Client: Which surface of this Streptomyces acyl-CoA thioesterase does my 63-residue minibinder cover?

Target: MSPNEPSPNEYSPDEASSGPPSSTDGPASRPPLGEPPSGPYSVDRLIRFQHCDPAGIVFYPQYLFMLNEVLEDWFEEHLGIDYAGMFTTRRIGIPTIRLECDFVGPSRVGDRVRFSLDLRRIGKSSFELHYLCAGVEKSDVRVRMRAVLVFMSLTSHTSVPVPEDIRAAMERCLNPATDPSADGAR

Starting design: DAVEVDILFDRDEDNPDAAIIAALEALFDQPPDDGRPRRFIAELEMPGGKPRRLTARLELLPR

Consultant: It covers the target strand from I97 to F103, a helical patch formed by Y60, P61, L64 and F65, and nearby loops. The binder's second strand pairs with that strand, while its first helix lies over the patch. All structures and binding effects here come from computation, not experiment.

Client: Binder F28, in the first helix, rests against target F59 and Y60. Does F28A make a better binder?

Consultant: Yes, it is predicted to. Alanine only grazes those rings and the pose shifts, so removing the bulk may let the helix settle more comfortably. F28A enters the working design.

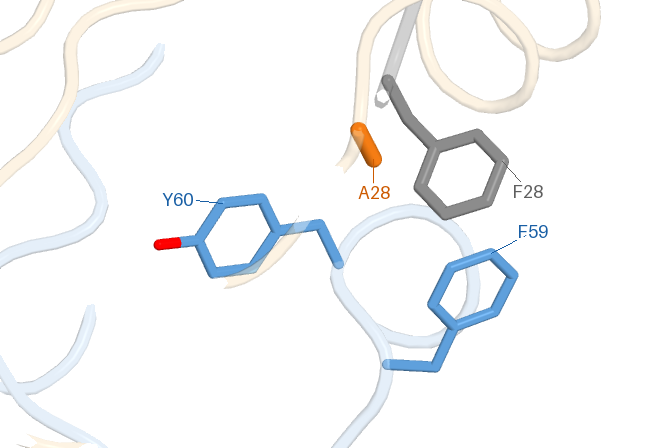
F28A beside target F59 and Y60, with the old side chain gray, the new one orange and target residues blue. Dashes in these pictures mark polar contacts in a single prediction; a bond that most other predictions lack is treated as absent in the text.

Client: R39, on the binder's pairing strand, packs against target D102 and forms a salt bridge with it. Is R39V harmful or helpful?

Consultant: Very harmful, by prediction, and no reliable pose emerges. Valine has neither the charge nor the reach for that bridge, which may anchor the strand. R39 stays.

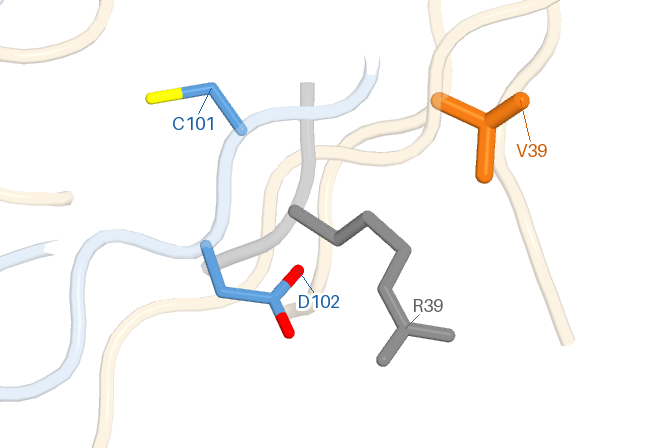
R39V laid onto the earlier pose, near target C101 and D102.

Client: Binder I41 touches target E100, E43 forms a salt bridge with target R98, and loop residue M46 contacts target I97. What is the expected outcome of I41W/E43D/M46W?

Consultant: Probably diminished binding, so these are dropped. The old contacts survive in a shifted pose, and W46 adds target V150, M152 and S159. The contacts don't explain the decline, but evidently touching more of the target is no guarantee.

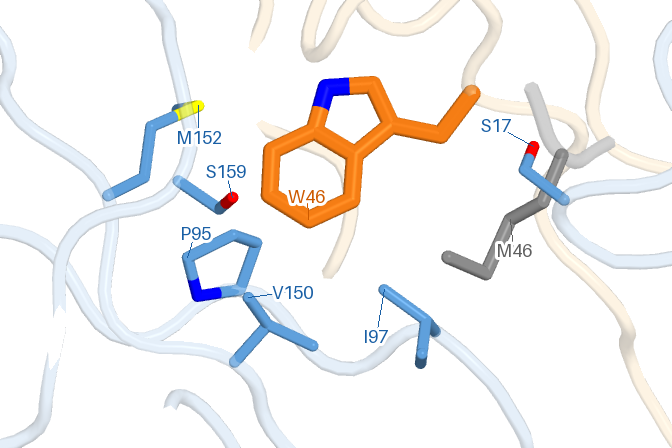
M46W near target I97, V150 and M152, with the old binder laid onto the new pose.

Client: What's the verdict on G35T/R38Y/L44V? Binder G35 is a loop residue without steady contact. R38 packs against target Y60 and pairs by backbone with F103, while L44 both pairs and packs with target I97.

Consultant: Favorable: stronger predicted binding, and all three are kept. Y38 and V44 preserve those contacts, T35 makes no steady one, and a shifted pose brings binder D12 into a backbone hydrogen bond with target H157. Tyrosine and valine both suit strands, which may help, though no swap can be credited alone.

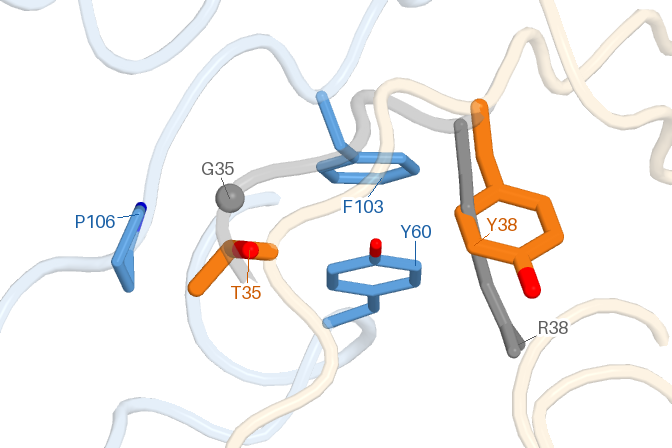
R38Y and G35T near target Y60, F103 and P106.

Client: Binder I21, in the helix, sits against target L64 and F65. Loop residues E13 and T35 have no steady partners. Up, down or flat after E13N/I21V/T35S?

Consultant: Flat, in the prediction. Valine reaches the same hydrophobic pair and the loop swaps add no contact, so the slightly smaller side chain seems adequate. The working design stands.

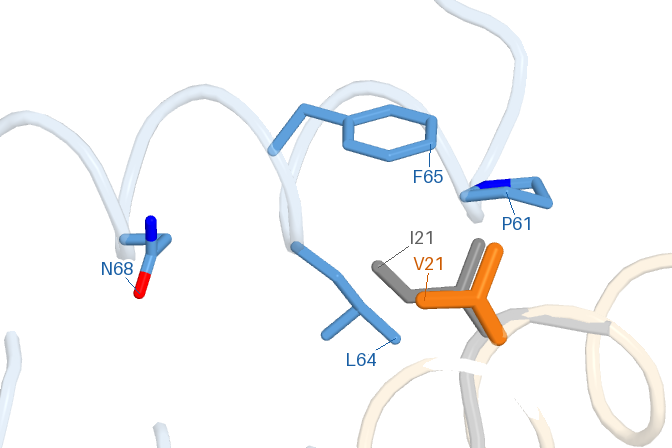
I21V facing target P61, L64 and F65.

Client: Is complex formation favoured by R39N/E43Q/R57M? Binder R39 and E43 bridge to target D102 and R98, while R57, on the third strand, has no lasting contact.

Consultant: It is strongly disfavoured computationally, with no dependable pose, so none is kept. Both salt bridges are ruled out at once. Given R39V, losing that arginine is the leading suspect.

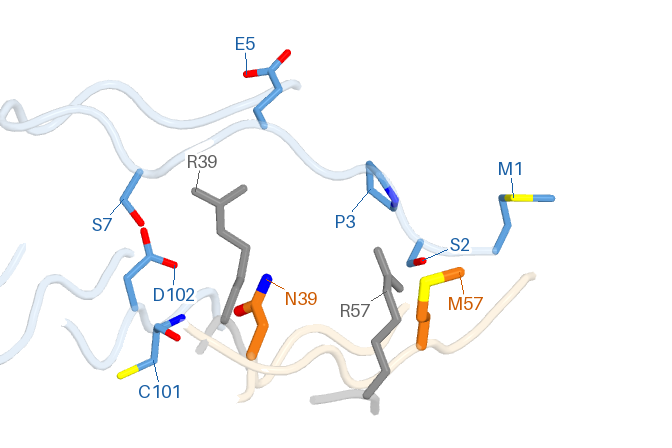
R39N and R57M laid onto the earlier pose, with target C101, D102 and N-terminal residues.

Client: Does I21V/D33Q/M46Q give a better binder? Binder I21 contacts target L64 and F65, M46 contacts target I97, and loop residue D33 has no regular partner.

Consultant: No, a poorer one is predicted, and it is set aside. V21 keeps its contacts and Q33 gains none, but Q46 leaves I97. As the pose shifts, binder G49 loses its backbone bond to target S159, and binder P51 leaves target M152. Since I21V appeared tolerable earlier, a polar glutamine may be unsettling this loop on a hydrophobic surface.

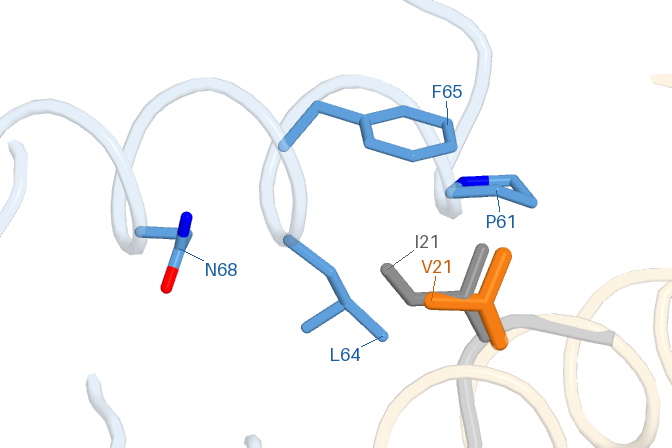
I21V near target L64, F65 and N68.

Client: In the binder helix, D17 hydrogen-bonds to target T96, including its backbone, and A28 brushes target F59 and Y60. On the strand, F40 packs against target L99 and pairs with C101. Is D17W/A28V/F40N harmful or helpful?

Consultant: Severely harmful, the prediction says, and the binder cannot be placed with confidence. Tryptophan cannot mimic aspartate's hydrogen bonding, asparagine is a poor partner for leucine, and valine restores some bulk at 28. Any of these could contribute, and all are discarded.

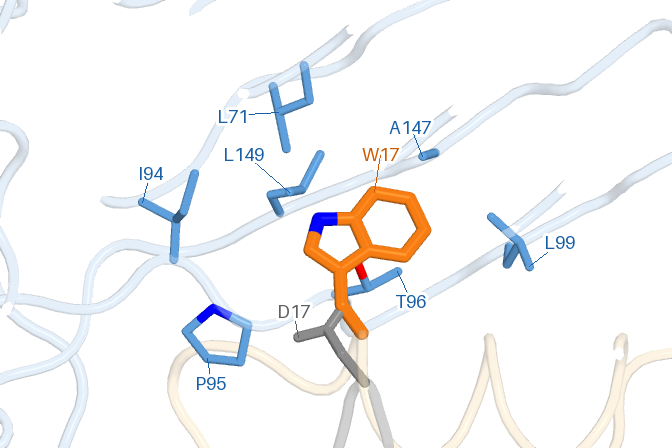
D17W laid onto the earlier pose, near target I94, P95 and T96.

Client: What should I expect from R36Y/R39Q/E59D? Binder loop residue R36 skims target Y60 and F103, R39 bridges to target D102, and third-strand E59 has no steady contact.

Consultant: Probably much weaker binding, again without a trustworthy pose. Glutamine is long and polar but uncharged, which suggests position 39 needs the positive charge, even with target R146 nearby. The accompanying swaps blur that inference. The working design is unchanged.

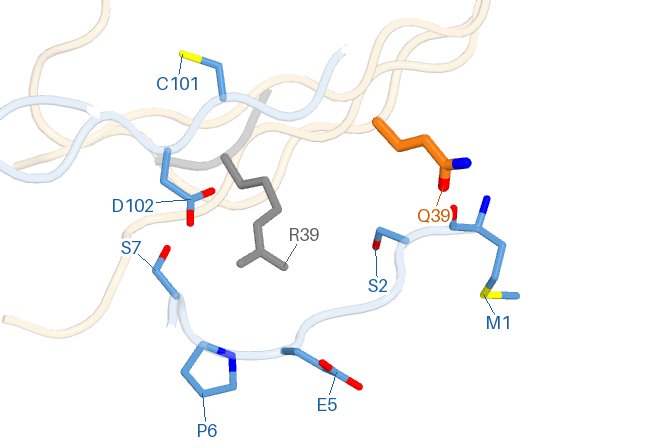
R39Q laid onto the earlier pose, near target C101 and D102.

Client: Binder Y38 meets target Y60 and the F103 backbone, E43 bridges to target R98, and M46 lies against target I97. What's the verdict on Y38F/E43W/M46V?

Consultant: Indifferent: no real predicted change, so nothing carries forward. In a shifted pose, F38 adds packing against F103, W43 lies along R98, and binder E25 reaches target F59. V46 loses its contact. Gains may offset losses, so contact from position 46 looks dispensable in this setting.

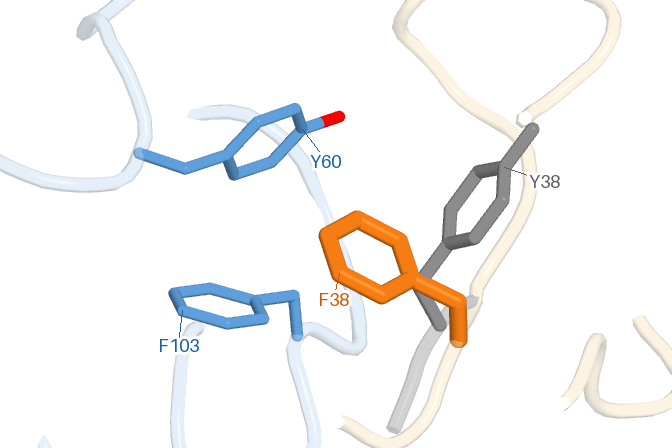
Y38F beside target Y60 and F103.

Client: And E43Q alone, at the binder's salt bridge to target R98: up, down or flat?

Consultant: Predicted binding is flat, and E43 stays. Glutamine packs against R98 and hydrogen-bonds to it and to the target's I97 backbone, apparently compensating for the charge. This also points away from E43Q as the cause of the R39N candidate's large drop.

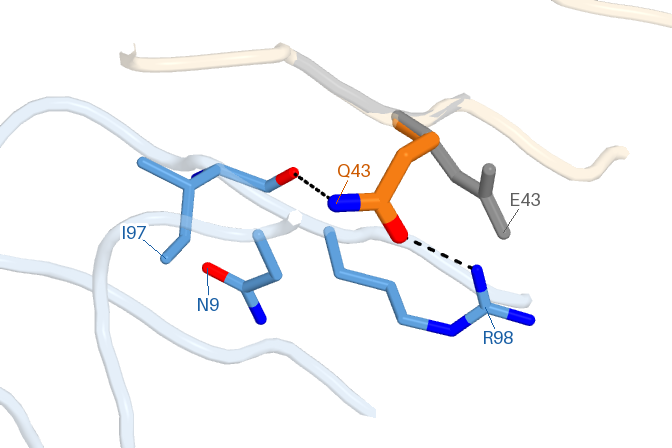
E43Q beside target I97 and R98.

Client: Binder A26 in the helix, D34 in a loop and E59 on the third strand all lack steady target contacts. Is complex formation favoured by A26I/D34R/E59V?

Consultant: Favoured, according to the prediction, and all three join the working design. R34 forms a salt bridge with target D53 and packs against I57, while I26 and V59 stay off the interface. The pose shifts, bringing binder L58 onto target Y60 and F103, though Y38 leaves Y60 and binder I41 leaves target E100. Reversing a charge near an aspartate is a plausible cause, but is not tested alone.

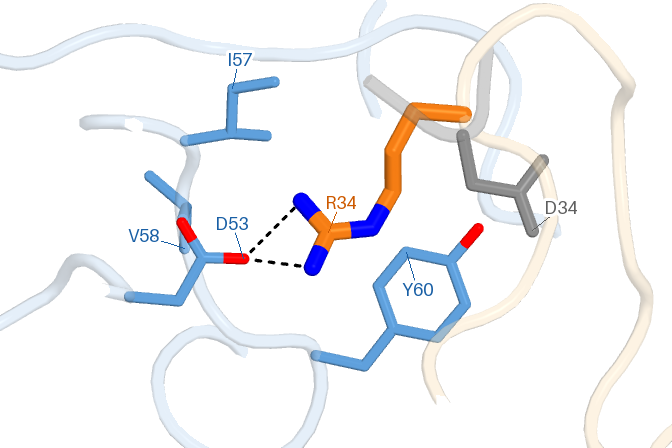
D34R near target D53, I57 and Y60.

Client: Does D6E/D10T/L60P make a better binder? These binder residues, in the first strand, a loop and the third strand, make no lasting target contact.

Consultant: No, the two are predicted to be on par, and the swaps are left out. The new residues make no steady contact either, which may be why. A pose shift puts binder P37 against target V104 and Y38 back on target Y60, without net benefit.

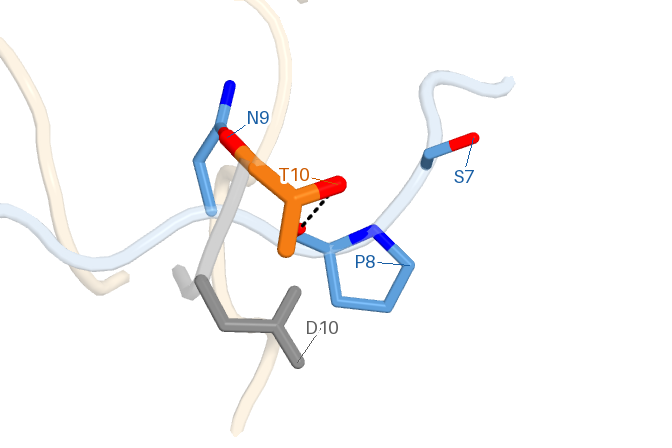
D10T near target S7, P8 and N9.

Client: On the pairing strand, binder A42 bonds by backbone to target L99, E43 bridges to target R98, and V44 pairs and packs with target I97. Is A42I/E43L/V44W harmful or helpful?

Consultant: Very harmful in the prediction, so these are dropped. I42 adds packing against R98 and L99, but L43 has no steady partner. W44 still touches I97, yet trades the backbone pairing for a bond to target T96's backbone. Binder M46 also leaves target M152, and L58 leaves F103. Since other replacements at 43 seemed tolerable, extra bulk at 42 and 44 may be distorting the pairing.

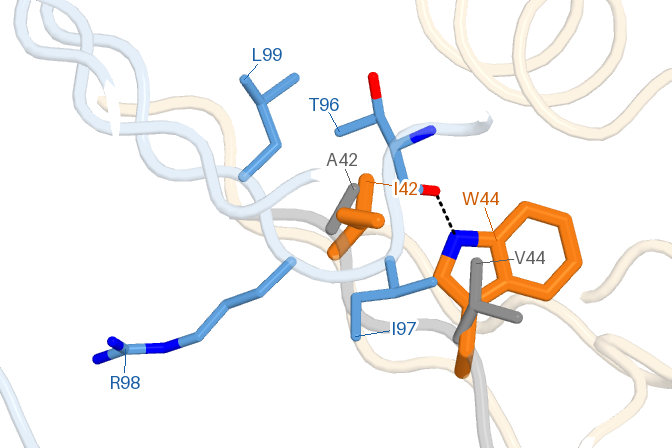
A42I and V44W along target T96, I97, R98 and L99.

Client: What is the expected outcome of D6E/L8H/D29N? Binder D6 and L8, on the first strand, and D29, in a loop, have no steady target partners.

Consultant: Probably unchanged binding. Their replacements also stay off the interface, which likely explains it, and none is adopted.

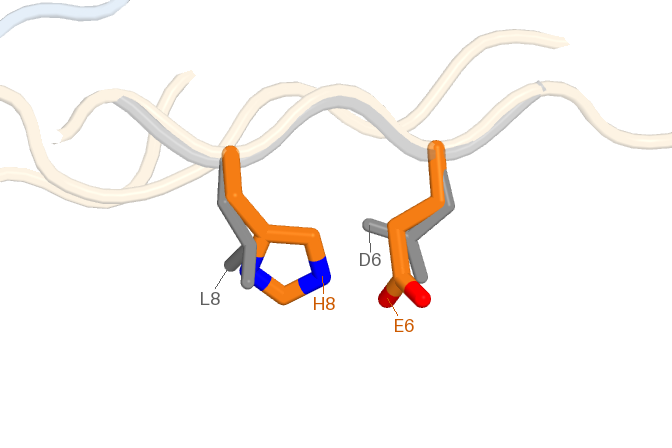
L8H and D6E, with the old binder laid onto the new pose and no target residue close enough to draw.

Client: Which design is best overall?

Consultant: The one carrying A26I/F28A/D34R/G35T/R38Y/L44V/E59V. It is predicted to bind far better than the start, with a confidently modelled interface.

Final design: DAVEVDILFDRDEDNPDAAIIAALEILADQPPDRTRPYRFIAEVEMPGGKPRRLTARLVLLPR

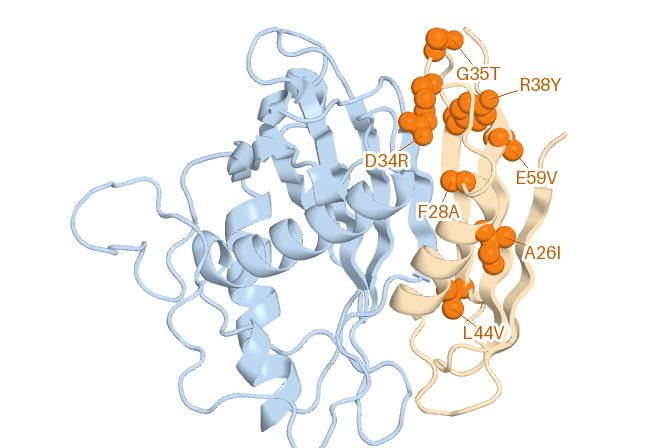
The final complex, with the target pale blue, the binder pale orange and side chains that differ from the start as orange spheres.

Client: So what does this target want from a binder?

Consultant: The predictions favor backbone pairing of binder positions 38, 40, 42 and 44 with target F103, C101, L99 and I97. They favor arginine at 39 facing target D102, phenylalanine at 40 against L99, and compact side chains at 42 and 44. Position 43 is more permissive, provided perhaps that it still engages target R98.

On the binder helix, the favored design has aspartate at 17 for target T96, aliphatic residues at 21 and 24 over the hydrophobic patch, and a small residue at 28 beside target Y60. Arginine at 34 complements target D53, and methionine at 46 suits I97 and M152.

The clearest warning is against replacing R39 with a neutral residue. Crowding the paired strand, or making 40 or 46 polar, also looks unfavorable, though those lessons come from combined swaps.